# An antibody Fv against a Shewanella DUF5666 protein

At the very end of our target sequence sits an aspartate, one of many acidic residues in the site we are looking at. The target is a DUF5666 domain-containing protein from an unclassified Shewanella, and the binder is an antibody Fv. Nothing here is measured: structures and binding effects alike are computational predictions.

Here is the target: MKKLIKNTAIIITSSLIYLSSSAIAAEIEGVISSVDNQQQTIEIHNTKLLVDNRTRIENSRMNFSDLRPGMYVEVDYIYLNNKLVATEIDLDD

And here is the starting design: VH: EVKLVESGGGLVKPGGSLKLSCTASGIFISLIYMSWVRQIPEKRLEWVASISGDGSTSYPDSVKGRFTISRDNVRNILYLQMSSLRSEDTALYYCARRGRSGYWGQGTLVTVSS VL: DIVMTQAAFSNPVTLGTSASISCRSTKSVLSKNGIYFLYWYLQKPGQSPQLLIYQLSNRASGVPDRFSSSGSGTDFTLRISRVEAEDVGVYYCAQTDEGRWTFGGGTKLEIK

Predicted structure:
């Protein structure tokens, strides 16, 4: 049972996406093309995703510093505070 | 809610061609692995095609050269073009998302018979 | 080419007791990254397969904790504690290797 991206209960961002009306399971899968340690982001398919301290990586067996360009990963994410935030990252093949 | 709905199955003669479709809703398939898996009557699951987020495709030897997986990212539809069909290709064909997500459609039946 | 092997039937079990289903591969399933890309699926009668376990031992979302999986190398076991009537169906192990999937032949769980 996949958790849908949920947003914005209350972001004062006007006309932003209505998750309640068209909930989409947000997933992206591919090779990490870059890792930005300062911003704590990874990039996959030209999409930057924030990895914060709540993101589960390999079911909590890895952390951000273990992520490298060239890894093939499956990422679940949500839209939060005008950023794409990874909620779960797993190595894939 | 994620749904994968296959269509395009039917009866076809050996040597014929058929194109299957999988319409996805609740998930965007453009940047993730998607696959076709068939189930031979009674029991066996057999993978027959995959397409990665970057568009790379893979096939087992049993269908390589005869089957082509593709997708339309705008319409969010996955395809399986089958040609040179044989009786052993008779099966229920599933559109499937492998890995942690684990979504499967209900399947579309392809029967290859004289 | 990797082959995944399962017995076609489990020993019949009494409701409320435990069952084990075995899966064996002809080559190690362990990837270069130290991850077992090993999966378990349940196909209930008349339904599509549904994911139970991913990456050897992680339960998929919504799967009760009475399902567990372990193993290493080439030998893997799915355990179901406190079997319920709704657990009836065929259990498949599977592995992935980049774009390829390989499924076992399935094991039918039978209740006495």
């Amino acid at each position: 049972m996949k958790k849908l991206i949920k947003n914005t209960a209350i972001i004062i961002t006007s006309s932003l996406i209505y998750l309640s009306s068209s909930a989409i399971a947000a997933e992206i899968e591919g090779v990490i093309s870059s890792v930005d340690n300062q911003q704590q982001t990874i990039e996959i398919h030209n999409t930057k995703l924030l990895v914060d301290n709540r993101t589960r990586i390999e079911n909590s067996r890895m952390n951000f510093s273990d992520l490298r360009p060239g890894m093939y990963v499956e990422v679940d994410y949500i839209y939060l505070n005008n950023k794409l935030v990874a909620t779960e990252i797993d190595l894939d093949d | 809610e994620v749904k994968l709905v296959e269509s395009g199955g039917g009866l076809v003669k050996p040597g014929g061609s058929l194109k299957l479709s999988c319409t996805a809703s609740g998930i965007f398939i453009s940047l993730i692995y998607m696959s076709w898996v068939r189930q031979i009557p009674e029991k066996r699951l057999e993978w027959v095609a995959s397409i990665s987020g970057d568009g790379s495709t893979s096939y087992p030897d049993s269908v390589k050269g005869r089957f082509t997986i593709s997708r339309d990212n705008v319409r969010n539809i996955l395809y399986l073009q089958m040609s040179s069909l044989r009786s052993e290709d008779t099966a229920l064909y599933y559109c499937a998302r492998r890995g942690r997500s684990g979504y499967w459609g209900q399947g579309t039946l392809v029967t290859v018979s004289s | 080419d990797i082959v995944m092997t399962q017995a076609a039937f489990s020993n019949p079990v009494t409701l409320g007791t435990s069952a084990s289903i075995s899966c064996r591969s002809t080559k190690s399933v362990l990837s270069k990254n130290g991850i077992y890309f090993l999966y378990w699926y349940l196909q209930k009668p008349g339904q599509s397969p549904q994911l139970l376990i991913y990456q050897l031992s992680n339960r998929a979302s919504g799967v009760p904790d009475r399902f567990s999986s372990s193993g290493s190398g080439t030998d893997f076991t799915l355990r179901i504690s406190r079997v319920e009537a709704e657990d009836v169906g065929v259990y498949y192990c599977a592995q992935t290797d980049e774009g390829r999937w390989t499924f076992g032949g399935g094991t039918k769980l039978e209740i006495k």

Numbering is sequential along each chain. Binder residues carry VH or VL, and the others are the target's.

## VH G26→L

We begin in CDR-H1, where the glycine makes a backbone hydrogen bond with target A25. The binder with VH G26→L is expected to bind about as avidly as the starting design. Leucine keeps that bond and rests against S22, apparently to little benefit, so the start remains our working design.

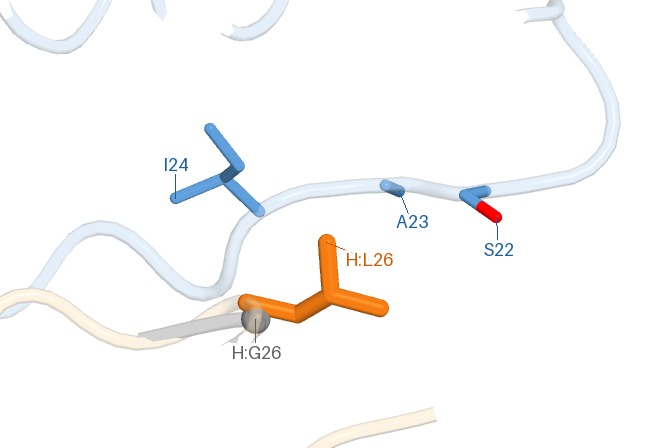
VH G26→L is overlaid on the new pose, with the old residue gray, the new one orange, and target S22, A23 and I24 blue. These views use one predicted model apiece and draw its polar contacts as dashes; a bond that most other predictions lack is treated as absent in the text.

## VL G99→K

This CDR-L3 glycine only grazes target D93. What VL G99→K produces is weaker predicted binding, so glycine stays. The variant cannot be placed reliably, which leaves us no contacts to explain why.

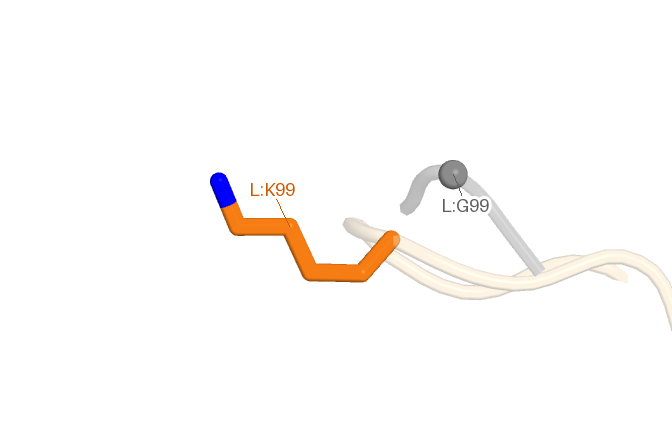
VL G99→K appears with no target residue near enough to draw.

## VH I27→V

Back in CDR-H1, the isoleucine brushes target I24, A25 and E27. As modelled, the valine variant looks like neither a better nor a worse binder. Valine still skims I24 and A25, and such light contact probably matters little. We keep isoleucine.

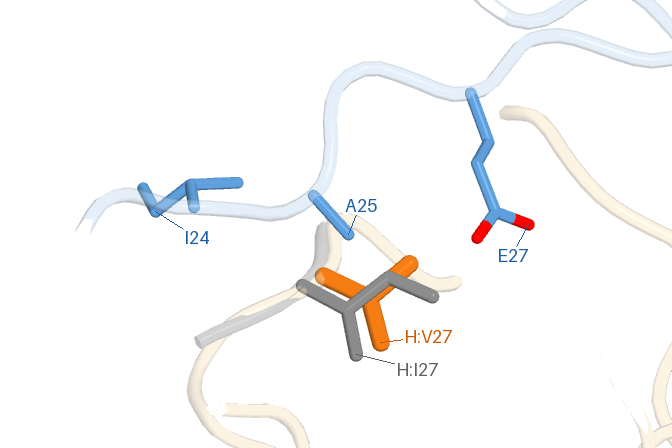
VH I27→V is shown beside target I24, A25 and E27.

## VL N58→D

In CDR-L2, the asparagine hydrogen-bonds to target N59. Basically, VL N58→D pushes predicted binding upward, and it enters the working design.

Aspartate keeps that bond and adds a salt bridge to target R61. Elsewhere, VL Q55 gains a hydrogen bond to target E58, while VH R100 loses its bridge to E88. The likely benefit is the new charge pair: even this acidic site has a positive spot to match.

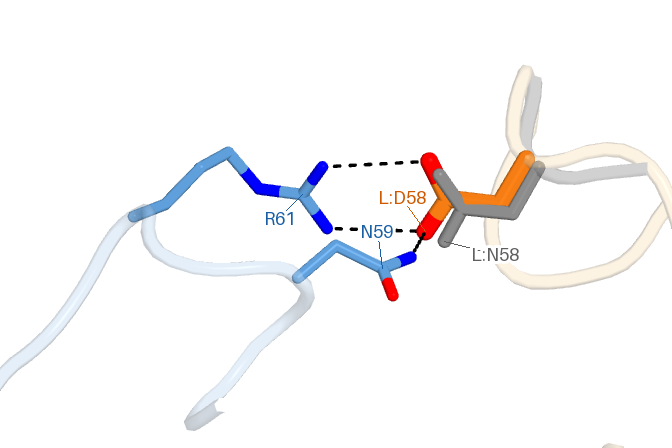
VL N58→D is shown with target N59 and R61.

## VH Y33→F

This CDR-H1 tyrosine lies against target E29 and Y72, and its backbone bonds to E29. According to the prediction, the phenylalanine variant binds much as the working design does. The backbone bond survives, the packing goes, and VL G99 gains a backbone bond with D93, perhaps in compensation. Tyrosine stays.

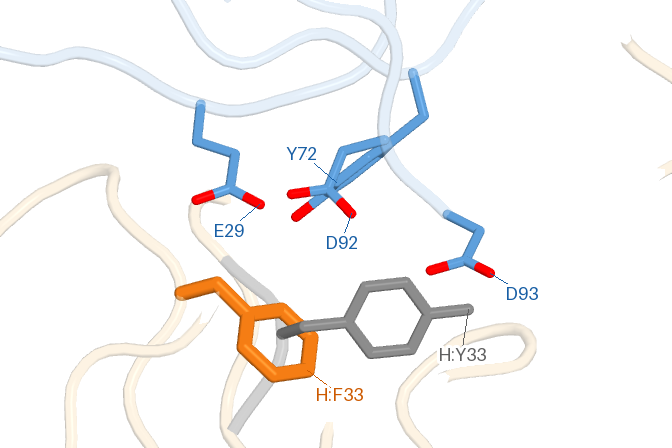
VH Y33→F appears with target E29, Y72, D92 and D93.

## VH R100→Y

Now to CDR-H3, where this arginine forms salt bridges with target D76 and D90 and leans on E88. The binder with VH R100→Y is predicted to bind far less avidly than the working design. No dependable pose emerges, but removing a positive charge from among these acids is a plausible cause. We keep arginine.

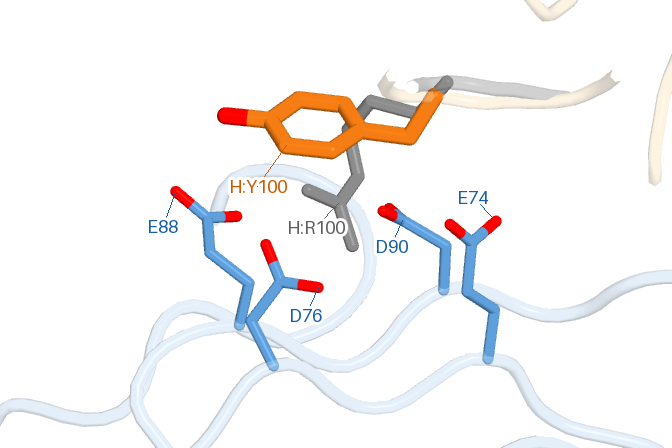
VH R100→Y is laid onto the earlier pose, among target E74, D76, E88 and D90.

## VH L31→V

The leucine, in CDR-H1, nestles against target I28 and H45 and pairs its backbone with that of E29. What VH L31→V produces is essentially unaltered predicted binding. Valine retains all three contacts, which may be why the smaller side chain is tolerated. We do not carry it forward.

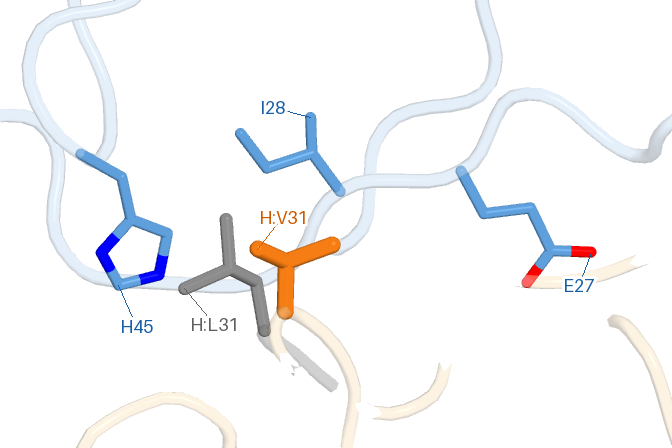
VH L31→V is overlaid on the new pose, near target E27, I28 and H45.

## VH L31→F

Take the same leucine, against I28 and H45, and make it aromatic. In the model, this variant looks like a better binder than the working design, and replaces it.

Phenylalanine has the same partners, so my inference is that its broad ring covers them more fully. Several hydrogen bonds elsewhere come and go, notably around target D93, so the cause may not be purely local.

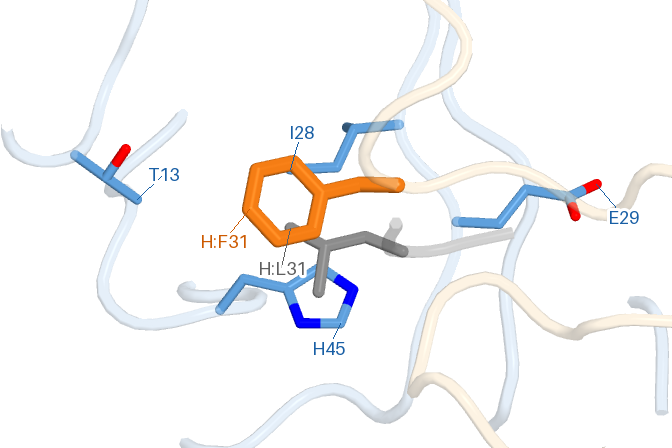
VH L31→F is shown with target T13, I28, E29 and H45.

## VH D54→Y

In CDR-H2, the aspartate hydrogen-bonds to target H45. VH D54→Y pushes computed binding upward, and we carry it forward.

Tyrosine lies against G30 and H45 and hydrogen-bonds to the backbone of V31. It probably helps by combining ring packing with a polar anchor, and shedding a negative charge near an acidic target may help too.

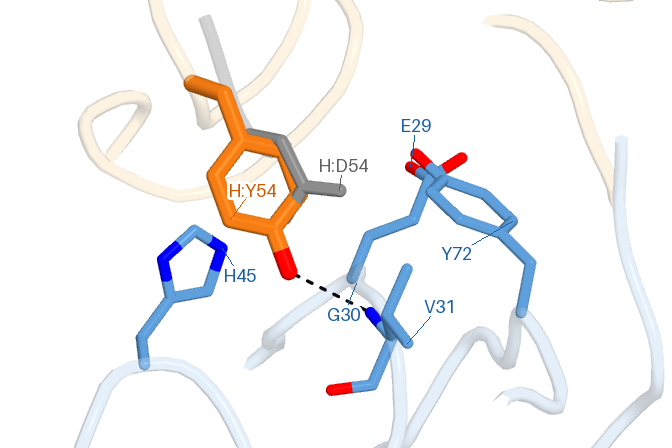
VH D54→Y appears beside target E29, G30, V31, H45 and Y72.

## VH S101→L

This CDR-H3 serine hydrogen-bonds to target E27 and E74. According to the prediction, the leucine variant binds worse than the working design. Leucine presses against E27 but makes neither bond, likely leaving the carboxylates beside a greasy group that cannot satisfy them. The mutation is dropped.

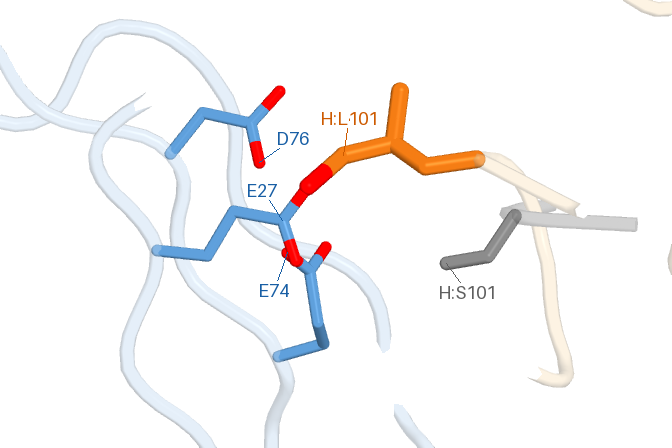
VH S101→L is shown with target E27, E74 and D76.

## VL Y39→M

In CDR-L1, the tyrosine has only a glancing contact with target D92. The binder with VL Y39→M is expected to bind about as avidly as the working design. Methionine finds no lasting partner on the target, and there was presumably little to lose. Tyrosine stays.

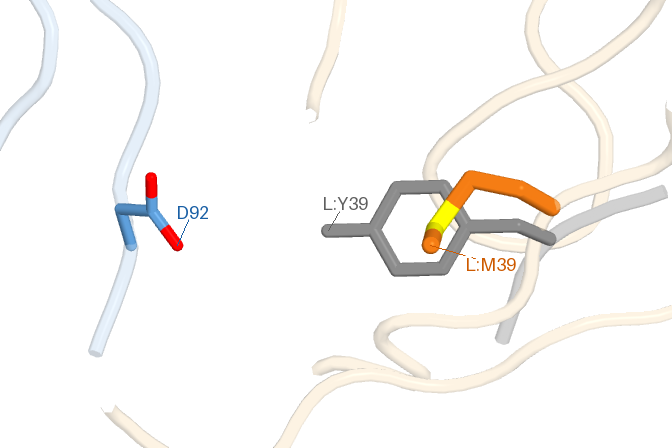
VL Y39→M appears next to target D92.

## VH R97→S

Here one CDR-H3 arginine forms salt bridges with three target glutamates: E27, E29 and E74. What VH R97→S produces is far weaker predicted binding. Serine holds no stable contact with the target, probably because it has neither the reach nor the charge for that cluster. We keep arginine.

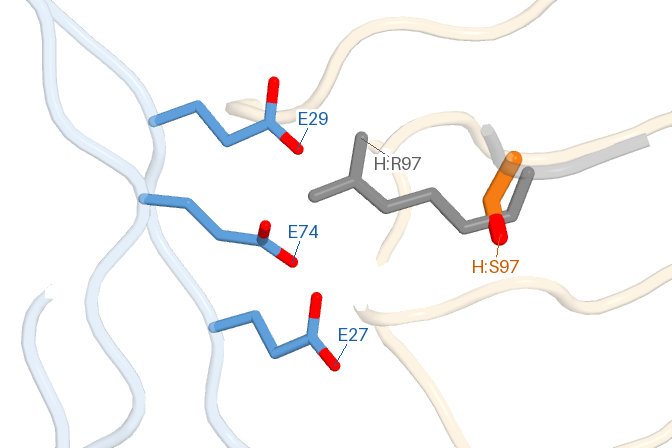
VH R97→S is shown with target E27, E29 and E74.

## VH I32→F

This CDR-H1 isoleucine lies along target E27, I28 and E29. As modelled, the phenylalanine variant looks like a worse binder than the working design.

The ring touches the same residues, but VH R97 loses its bridge to E29, VH Y33 its packing there, and VH G26 its backbone bond with A25. The extra bulk seems to disturb its neighbours, and isoleucine stays.

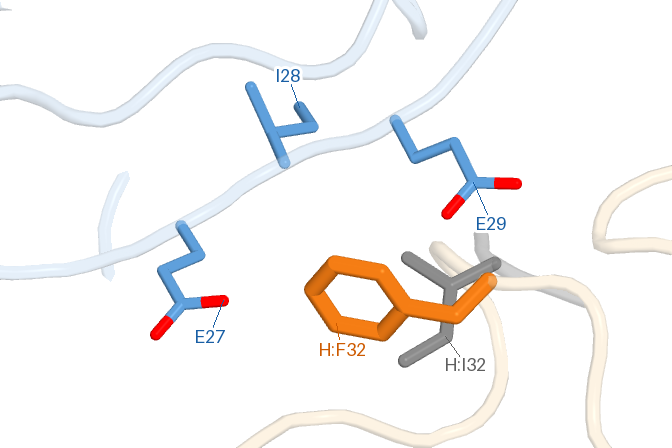
VH I32→F is overlaid on the new pose, along target E27, I28 and E29.

## VH Y54→Q

We return to the CDR-H2 tyrosine, which covers target G30 and H45 and bonds to the V31 backbone. Basically, VH Y54→Q pushes predicted binding downward, so tyrosine remains.

Yet glutamine keeps the V31 bond, adds one to H45, and touches G30, V31 and Y72. The contacts alone do not explain the loss, though a rigid ring may fit here better than a flexible amide.

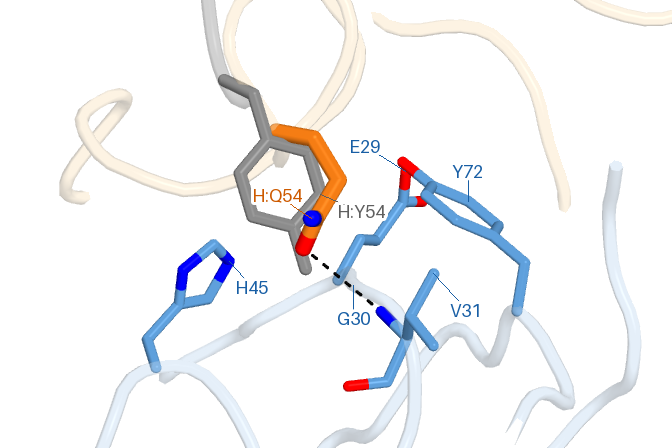
VH Y54→Q appears with target E29, G30, V31, H45 and Y72.

## VH S101→N

Consider again the CDR-H3 serine and its hydrogen bonds to target E27 and E74. According to the prediction, the asparagine variant binds better, and it becomes the working design.

Asparagine bonds to E27 and D76 and also rests against E27. It is close to leucine in size, which suggests that extra length pays here when the side chain can still donate hydrogen bonds.

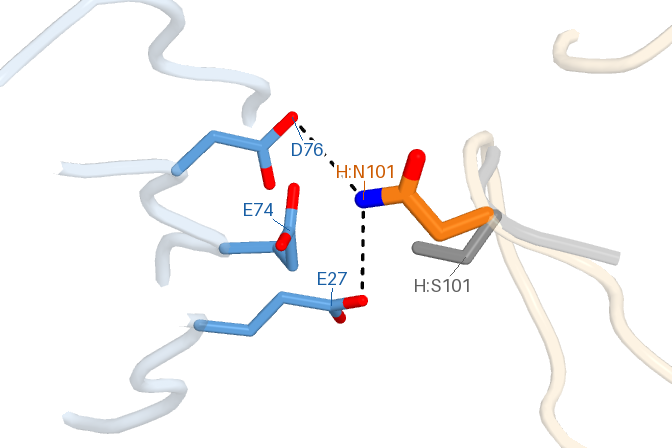
VH S101→N is overlaid on the new pose, beside target E27, E74 and D76.

## What this target wants from a binder

The best design overall combines VL N58→D with VH L31→F, VH D54→Y and VH S101→N. It is predicted to bind far better than the start, and its interface is modelled with confidence.

Here is its sequence: VH: EVKLVESGGGLVKPGGSLKLSCTASGIFISFIYMSWVRQIPEKRLEWVASISGYGSTSYPDSVKGRFTISRDNVRNILYLQMSSLRSEDTALYYCARRGRNGYWGQGTLVTVSS VL: DIVMTQAAFSNPVTLGTSASISCRSTKSVLSKNGIYFLYWYLQKPGQSPQLLIYQLSDRASGVPDRFSSSGSGTDFTLRISRVEAEDVGVYYCAQTDEGRWTFGGGTKLEIK

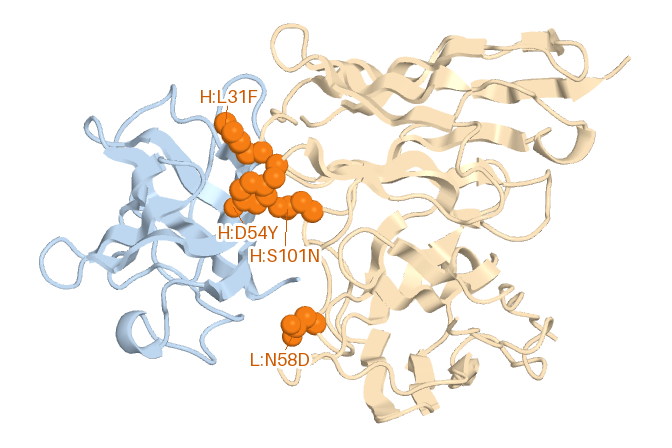
The whole complex shows the target in pale blue and the binder in pale orange, with side chains that differ from the start as orange spheres.

Above all, the predictions favor arginines in CDR-H3 facing the target's acids. VH R97 engages E27, E29 and E74, while VH R100 now pairs with E88 and D90. VH R98 bridges E29, D92 and D93, although no step tests it. Charge appears to need local matching: aspartate is favored at VL 58, opposite target R61, whereas lysine at VL 99 is disfavored despite the nearby D93.

Around target H45, the predictions favor aromatic rings, phenylalanine at VH 31 and tyrosine at VH 54, while the CDR-H1 backbone bonds to E29. At VH 101 they favor a hydrogen-bond donor, with asparagine ahead of serine. They argue against leucine there, against a bulky ring at VH 32, and most strongly against giving up VH R97 or VH R100.